User: The target is a DUF192 domain-containing protein from a Candidatus Woesearchaeota archaeon: MITNETKSKVLAKDVIICDNVWLSMRGLMFRKELQKGQALLIDLHKDRSAGIHMFFVNFPIDVIWLNSEKLVVESIEDVKPFTLKDPKKFARYILELPKGTLKQKPVSFGDRFTFGLR

The starting nanobody is: QVQLQESGGGLVQAGGSLRLSCAASGYPIDDSVTGWYRQAPGKEREFVAAIGTAGVTKYADSVKGRFTISRDNAKNTVYLQMNSLKPEDTAVYYCAAAPRNLPRDYYWGQGTQVTVSS

In silico complex, binder last:
Amino acid sequence: MITNETKSKVLAKDVIICDNVWLSMRGLMFRKELQKGQALLIDLHKDRSAGIHMFFVNFPIDVIWLNSEKLVVESIEDVKPFTLKDPKKFARYILELPKGTLKQKPVSFGDRFTFGLR
Amino acid sequence: QVQLQESGGGLVQAGGSLRLSCAASGYPIDDSVTGWYRQAPGKEREFVAAIGTAGVTKYADSVKGRFTISRDNAKNTVYLQMNSLKPEDTAVYYCAAAPRNLPRDYYWGQGTQVTVSS
């Protein structure tokens, strides 16, 4: 479960975790479109340059970057298939969500997230 | 050190053909996703074609049937064969690669100019 604690909003209940190099590279490649309540969470294990690519991701997504304290540092709505987004800030976590999630549940710089692992 | 070197651009008349090359160093091209992008003056960079690690290809609708992406693993090089060129294909063409062992990182080449005259 992924929650914006600052705004008291649950963003996802069904989370795919990518915490190794191969899973993080692959991400959403060749997967079916994320459904409402689903998310993919990439953990890079430290704050670093955290660009994204949409190679072979055939649906748009919303993206949130979080630092090691799980604070929002950047977000982008409606990232299109086969686009590349250069990182602007260091992040540890990349949260990939269905298109439209951020329209309904907006985030602000510095919002604090929690990840429910159970 | 990952590097990408594009070549094969130039001036060509409408209806003509060009073959672009993207030579990779620092990683095996067959262990990455490689794409071609283009940027016309005053426009955003747009997707053209991509080839995946298993050889799956994807093309933008505007180039389907005219452009072919391929790979030569022995030369560590990806090609873009461009046939039936139109003036609207005029752009700087960039290759980009996402190596499998580098999560969410990607690399750009320097670009090669393609100019299609009427």
């Amino acid at each position: 479960m992924i929650t914006n604690e600052t705004k008291s909003k649950v963003l996802a209940k069904d989370v795919i975790i990518c915490d190794n190099v191969w899973l993080s590279m692959r991400g959403l490649m060749f997967r079916k479109e994320l459904q409402k309540g689903q998310a993919l969470l990439i953990d890079l294990h430290k704050d670093r340059s955290a660009g994204i690519h949409m190679f072979f991701v055939n649906f748009p997504i919303d993206v949130i970057w979080l630092n090691s304290e799980k604070l929002v540092v950047e977000s982008i709505e409606d990232v299109k298939p086969f686009t590349l987004k250069d990182p602007k800030k260091f992040a540890r976590y990349i949260l990939e969500l269905p298109k439209g999630t951020l329209k309904q549940k907006p985030v602000s710089f510095g919002d604090r997230f929690t990840f429910g692992l159970r | 050190q990952v590097q990408l070197q594009e070549s094969g651009g130039g001036l060509v008349q409408a209806g003509g053909s060009l073959r672009l090359s993207c030579a990779a160093s620092g990683y095996p091209i067959d262990d990455s996703v490689t794409g071609w992008y283009r940027q016309a003056p005053g426009k955003e960079r747009e997707f053209v074609a991509a080839i995946g690690t298993a050889g799956v290809t994807k093309y933008a609708d505007s180039v389907k049937g005219r452009f072919t992406i391929s790979r030569d693993n022995a030369k560590n090089t990806v090609y873009l064969q461009m046939n039936s060129l139109k003036p609207e294909d005029t752009a700087v063409y960039y290759c980009a690669a996402a190596p499998r062992n580098l999560p969410r990182d990607y690399y750009w080449g320097q670009g090669t100019q393609v100019t299609v005259s009427s």

Where do they meet?

Reply: The binder's framework, CDR1 and CDR2 cover a hydrophobic patch formed by target Phe55, Phe56, Phe82 and Leu84. CDR3 lies alongside, near target Met25, Ile52 and His53, and its Arg104 forms a salt bridge with target Glu96. Numbering is sequential along each chain and follows no antibody scheme. All structures and binding outcomes here are predictions, with no measurements behind them.

User: With the starting design as the template, what does Y106K do?

Reply: Predicted affinity falls sharply. Binder Tyr106, in CDR3, rests against target Gly51, Ile52, Leu84, Lys85 and Asp86, hydrogen-bonding to the last two. The lysine variant has no reliable pose; a flexible, charged chain probably replaces that broad ring poorly.

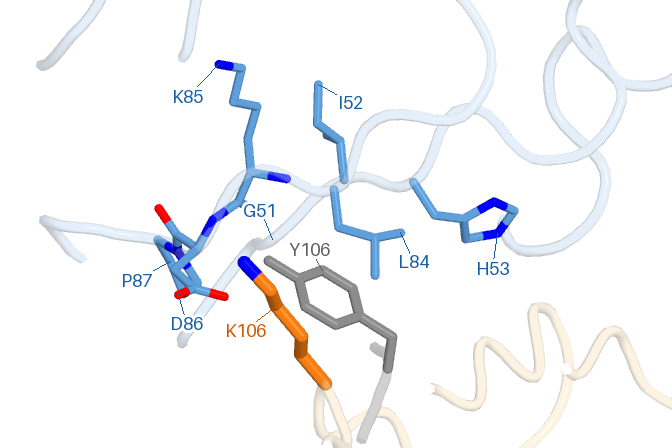
Y106K laid onto the earlier pose near target Ile52 and Asp86, with the old side chain gray, the new one orange and target residues blue. Only one of the repeated predictions is pictured each time, with dashes for its possible hydrogen bonds; a bond that most other predictions lack is treated as absent in the text.

User: And Y106M?

Reply: It is predicted to be strongly deleterious. Methionine is hydrophobic, yet no convincing complex emerges, suggesting that hydrophobicity alone cannot replace tyrosine's packing.

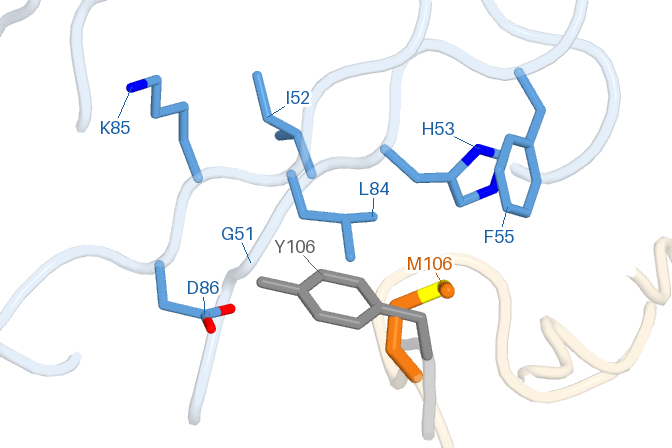
Y106M beside target Ile52, Phe55 and Leu84.

User: What about Y106F?

Reply: This variant is predicted to bind more tightly and becomes the template. Phenylalanine contacts the same five target residues without the hydrogen bonds. The ring seems to be what matters, and the hydroxyl may not repay the cost of shedding water.

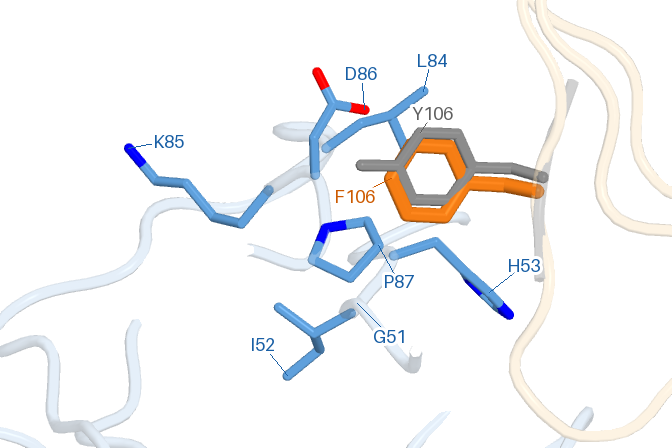
Y106F beside target Ile52, Leu84 and Asp86.

User: How does F106L fare?

Reply: It is predicted to bind far more weakly. The binder can no longer be placed reliably, perhaps because branched leucine cannot reproduce the flat surface against target Ile52 and Leu84.

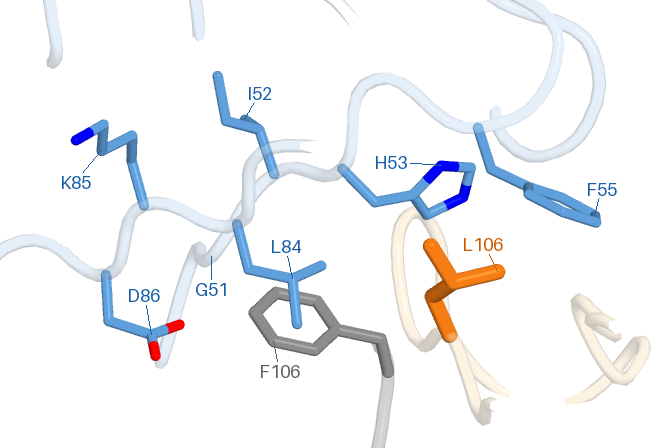
F106L near target Ile52, His53 and Leu84.

User: What happens with P103E?

Reply: The mutation is predicted to be neutral, so the template stays. There, CDR3's Pro103 only grazes target Val21, Leu44 and Arg48. Glutamate gains a salt bridge to that arginine, but desolvation or added loop flexibility may offset it.

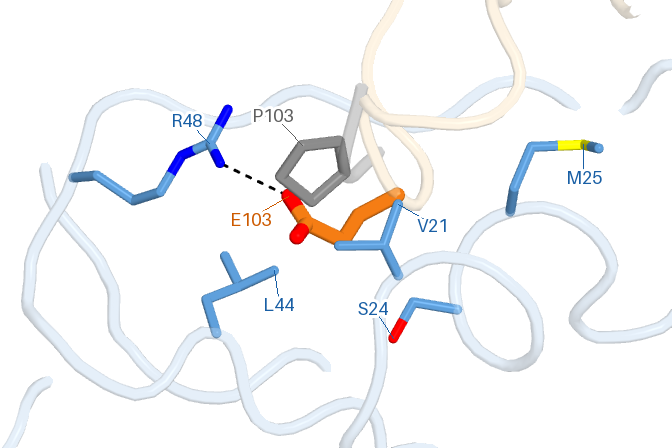
P103E near target Val21, Leu44 and Arg48.

User: And F106G?

Reply: Predicted affinity falls steeply. Glycine removes the whole side chain that meets target Ile52 and Leu84 and may also loosen CDR3; no dependable pose remains.

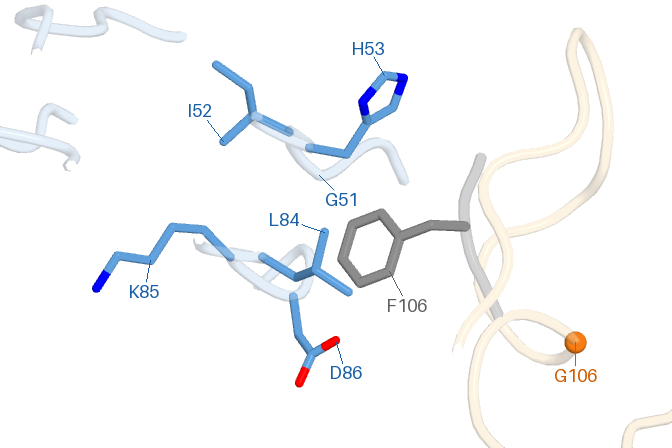
F106G laid onto the earlier pose near target Ile52 and Leu84.

User: What does V56T/K58Y/A98S do?

Reply: The combination is predicted to be highly deleterious. In the template, CDR2's Val56 and Lys58 touch target Phe56 and Phe82 respectively, while CDR3's Ala98 meets target His53 and Phe55. New hydroxyls may suit this aromatic surface poorly, but the variant's placement is uncertain and no single mutation can be blamed.

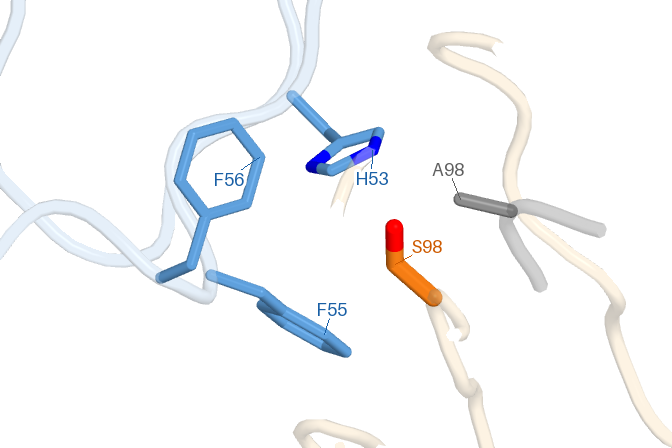
A98S beside target His53, Phe55 and Phe56.

User: How about T57P?

Reply: Much weaker binding is predicted. Binder Thr57 only brushes target Phe56, so its contacts do not explain the loss of a credible pose. Proline may distort the CDR2 backbone between two contacting residues.

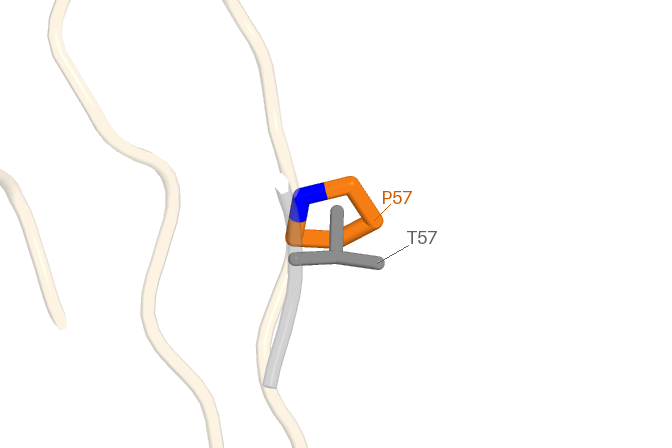
T57P, with no target residue close enough to draw.

User: And A98D?

Reply: This mutation is predicted to be severely deleterious. With no trustworthy complex to inspect, the likely explanation is that aspartate forces a charge into alanine's place against target His53 and Phe55.

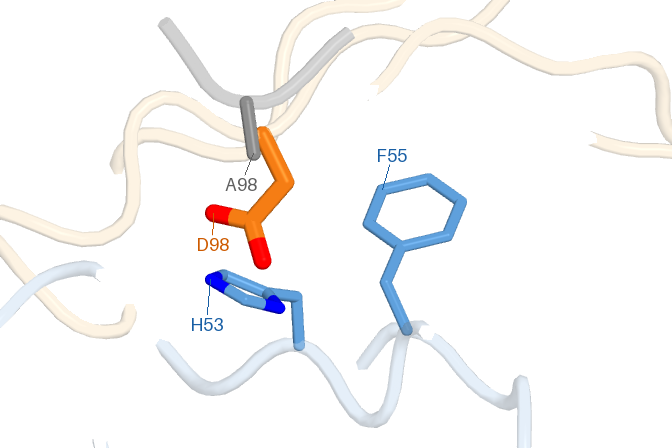
A98D laid onto the earlier pose beside target His53 and Phe55.

User: What about A50D?

Reply: Predicted affinity drops a long way. CDR2's Ala50 nestles among target Phe55, Phe56 and Phe82. Burying a carboxylate among these rings is probably costly, and the variant finds no clear binding position.

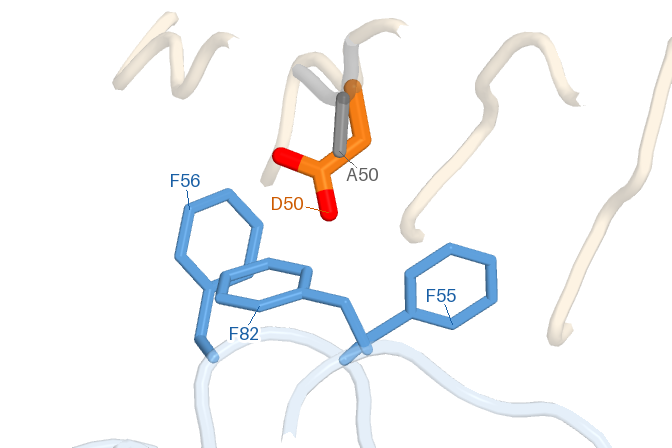
A50D laid onto the earlier pose among target Phe55, Phe56 and Phe82.

User: What does F106N do?

Reply: The variant is predicted to bind much more weakly. Its pose is unresolved, and a small polar amide presumably cannot supply the ring's packing against target Ile52 and Leu84.

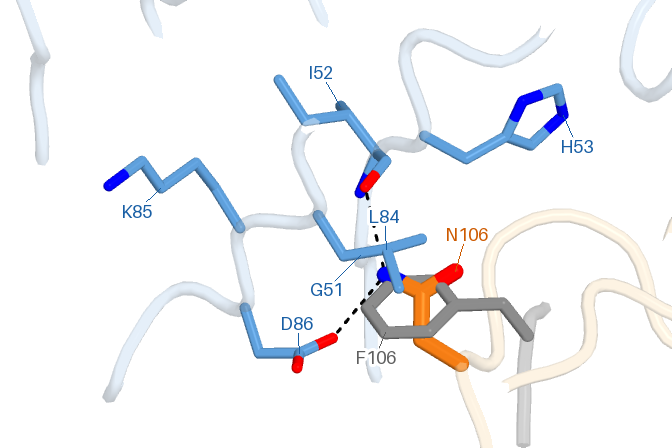
F106N near target Ile52, Leu84 and Asp86.

User: And A98P?

Reply: A large fall in affinity is predicted. No reliable complex replaces the one in which alanine touches target His53 and Phe55. Proline adds no charge, so its shape or backbone restriction may be responsible.

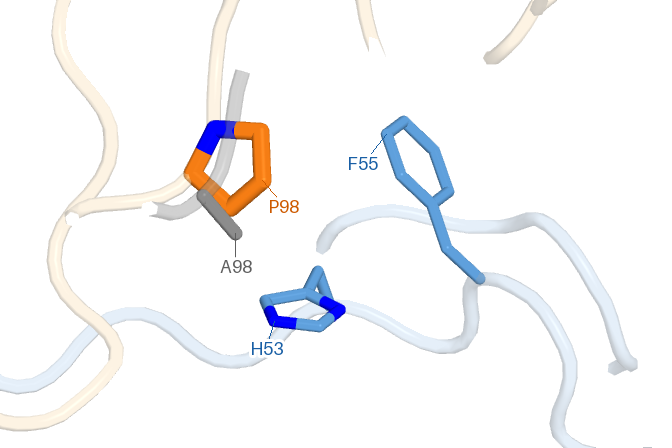
A98P beside target His53 and Phe55.

User: How does R100N fare?

Reply: Predicted affinity rises, and this variant becomes the template, retaining Y106F. Both arginine and asparagine at this CDR3 position lie against target Met25, so the contacts do not explain the gain. Losing a long, positive side chain beside a nonpolar residue may help.

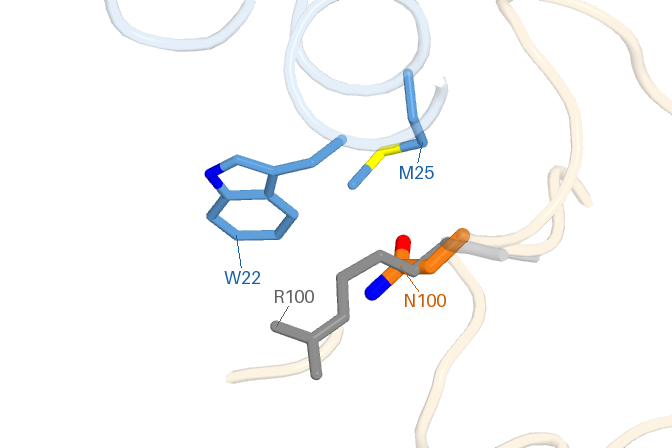
R100N near target Trp22 and Met25.

User: What about I51L/N100D/L102Q?

Reply: Together they are predicted to be neutral and are not carried forward. Binder position 51 still skims target Phe56, position 100 keeps its contact with target Met25, and position 102 stays in light touch with target Val21 and Met25. Binder Arg104 loses its packing against target Ile52. The individual effects could be small or could cancel.

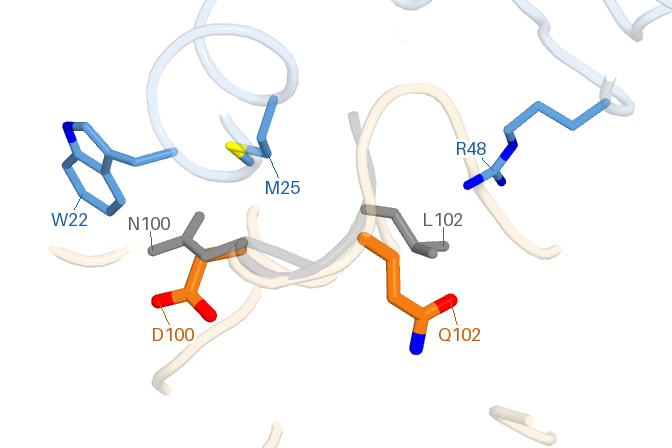
N100D/L102Q near target Trp22, Met25 and Arg48.

User: And A50L/A98V/F106M?

Reply: This variant is predicted to bind far more weakly. It enlarges both binder alanines that touch target Phe55 and removes the ring beside target Ile52, leaving no well-defined pose. Methionine at 106 is already unfavorable alone in the starting design, so crowding at the alanines is possible but unproven.

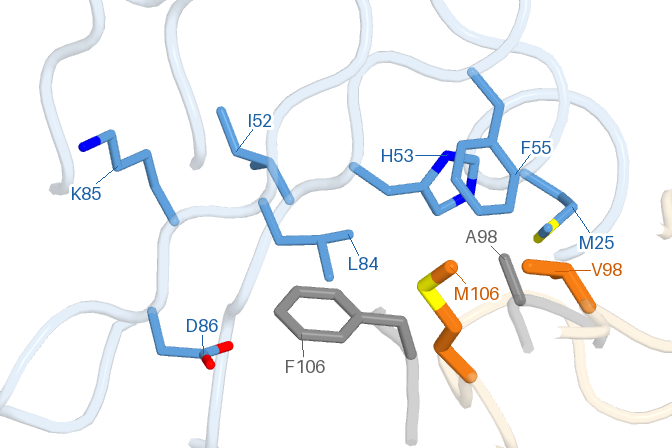
A98V/F106M near target Ile52, His53, Phe55 and Leu84.

User: What happens with T57E?

Reply: Predicted affinity is essentially unchanged, and the template stays. Threonine's marginal contact with target Phe56 gives way to no consistent contact. Tolerance of glutamate supports the idea that proline's problem here is backbone geometry.

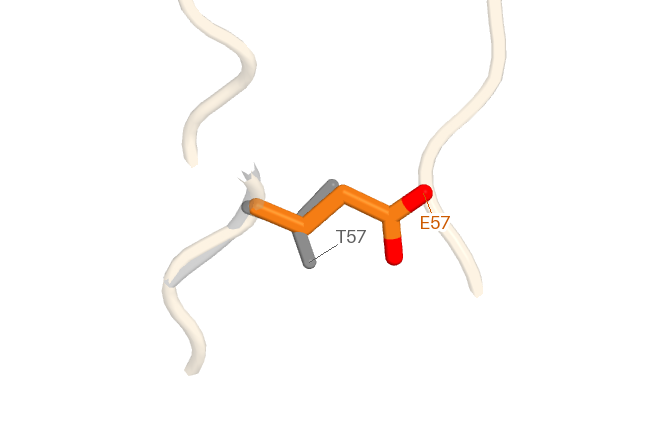
T57E, with no target residue near enough to show.

User: What does V33P/P99S/D105S do?

Reply: The combination is predicted to be beneficial and becomes the template. In CDR1, Pro33 keeps valine's contacts with target Phe55 and Phe56. In CDR3, position 99 still only grazes target Met25. Binder Asp105, paired with target Arg48 at the start, merely brushes target Ser49, Gly51 and His53 in the outgoing template; serine stays near Ser49 and His53.

Elsewhere, binder Leu102 gains packing against target Arg48, and binder Pro103 against target Met25 and Ile42, while binder Phe106 loses target Gly51. CDR3 may be settling differently, but no mutation can be credited alone.

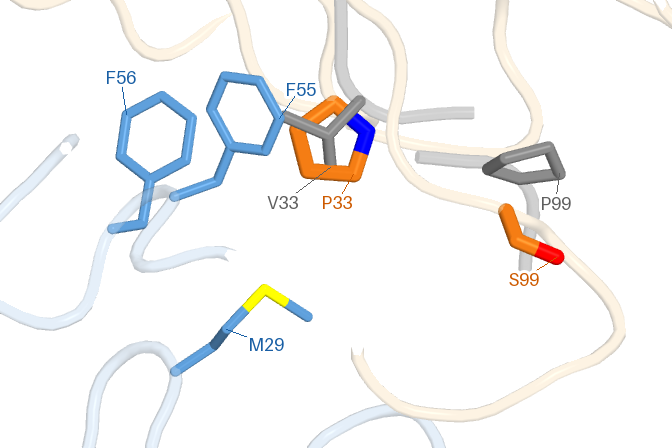
V33P/P99S near target Met29, Phe55 and Phe56.

User: Which design is best overall?

Reply: The one carrying V33P/P99S/R100N/D105S/Y106F, which has a confidently modelled interface and is predicted to bind far more tightly than the start. Its sequence is: QVQLQESGGGLVQAGGSLRLSCAASGYPIDDSPTGWYRQAPGKEREFVAAIGTAGVTKYADSVKGRFTISRDNAKNTVYLQMNSLKPEDTAVYYCAAASNNLPRSFYWGQGTQVTVSS

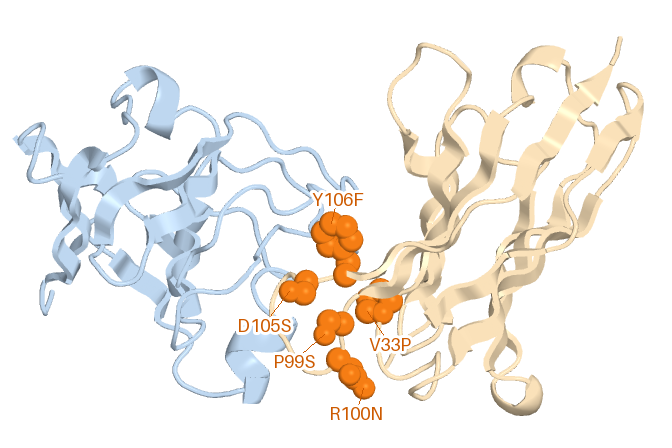
The final complex, with the target pale blue, the binder pale orange and side chains that differ from the start as orange spheres.

User: What does this target want from a binder?

Reply: The predictions favor an aromatic ring at binder position 106, preferably phenylalanine, against target Ile52, His53 and Leu84 through Asp86. They also favor small, nonpolar alanine at binder positions 50 and 98, beside target Phe55.

Binder Pro33, Tyr37, Phe47, Val56, Lys58 and Trp108 complete the cover over the hydrophobic patch. Binder Arg104 pairs with target Glu96 and makes a backbone hydrogen bond to target His53. None of these is varied alone, so their importance is inferred from contacts.

Asparagine is preferred over arginine at binder position 100, while positions 57 and 103 tolerate glutamate without gain. The predictions argue against nonaromatic residues at 106, aspartate at 50 or 98, and proline at 57 or 98.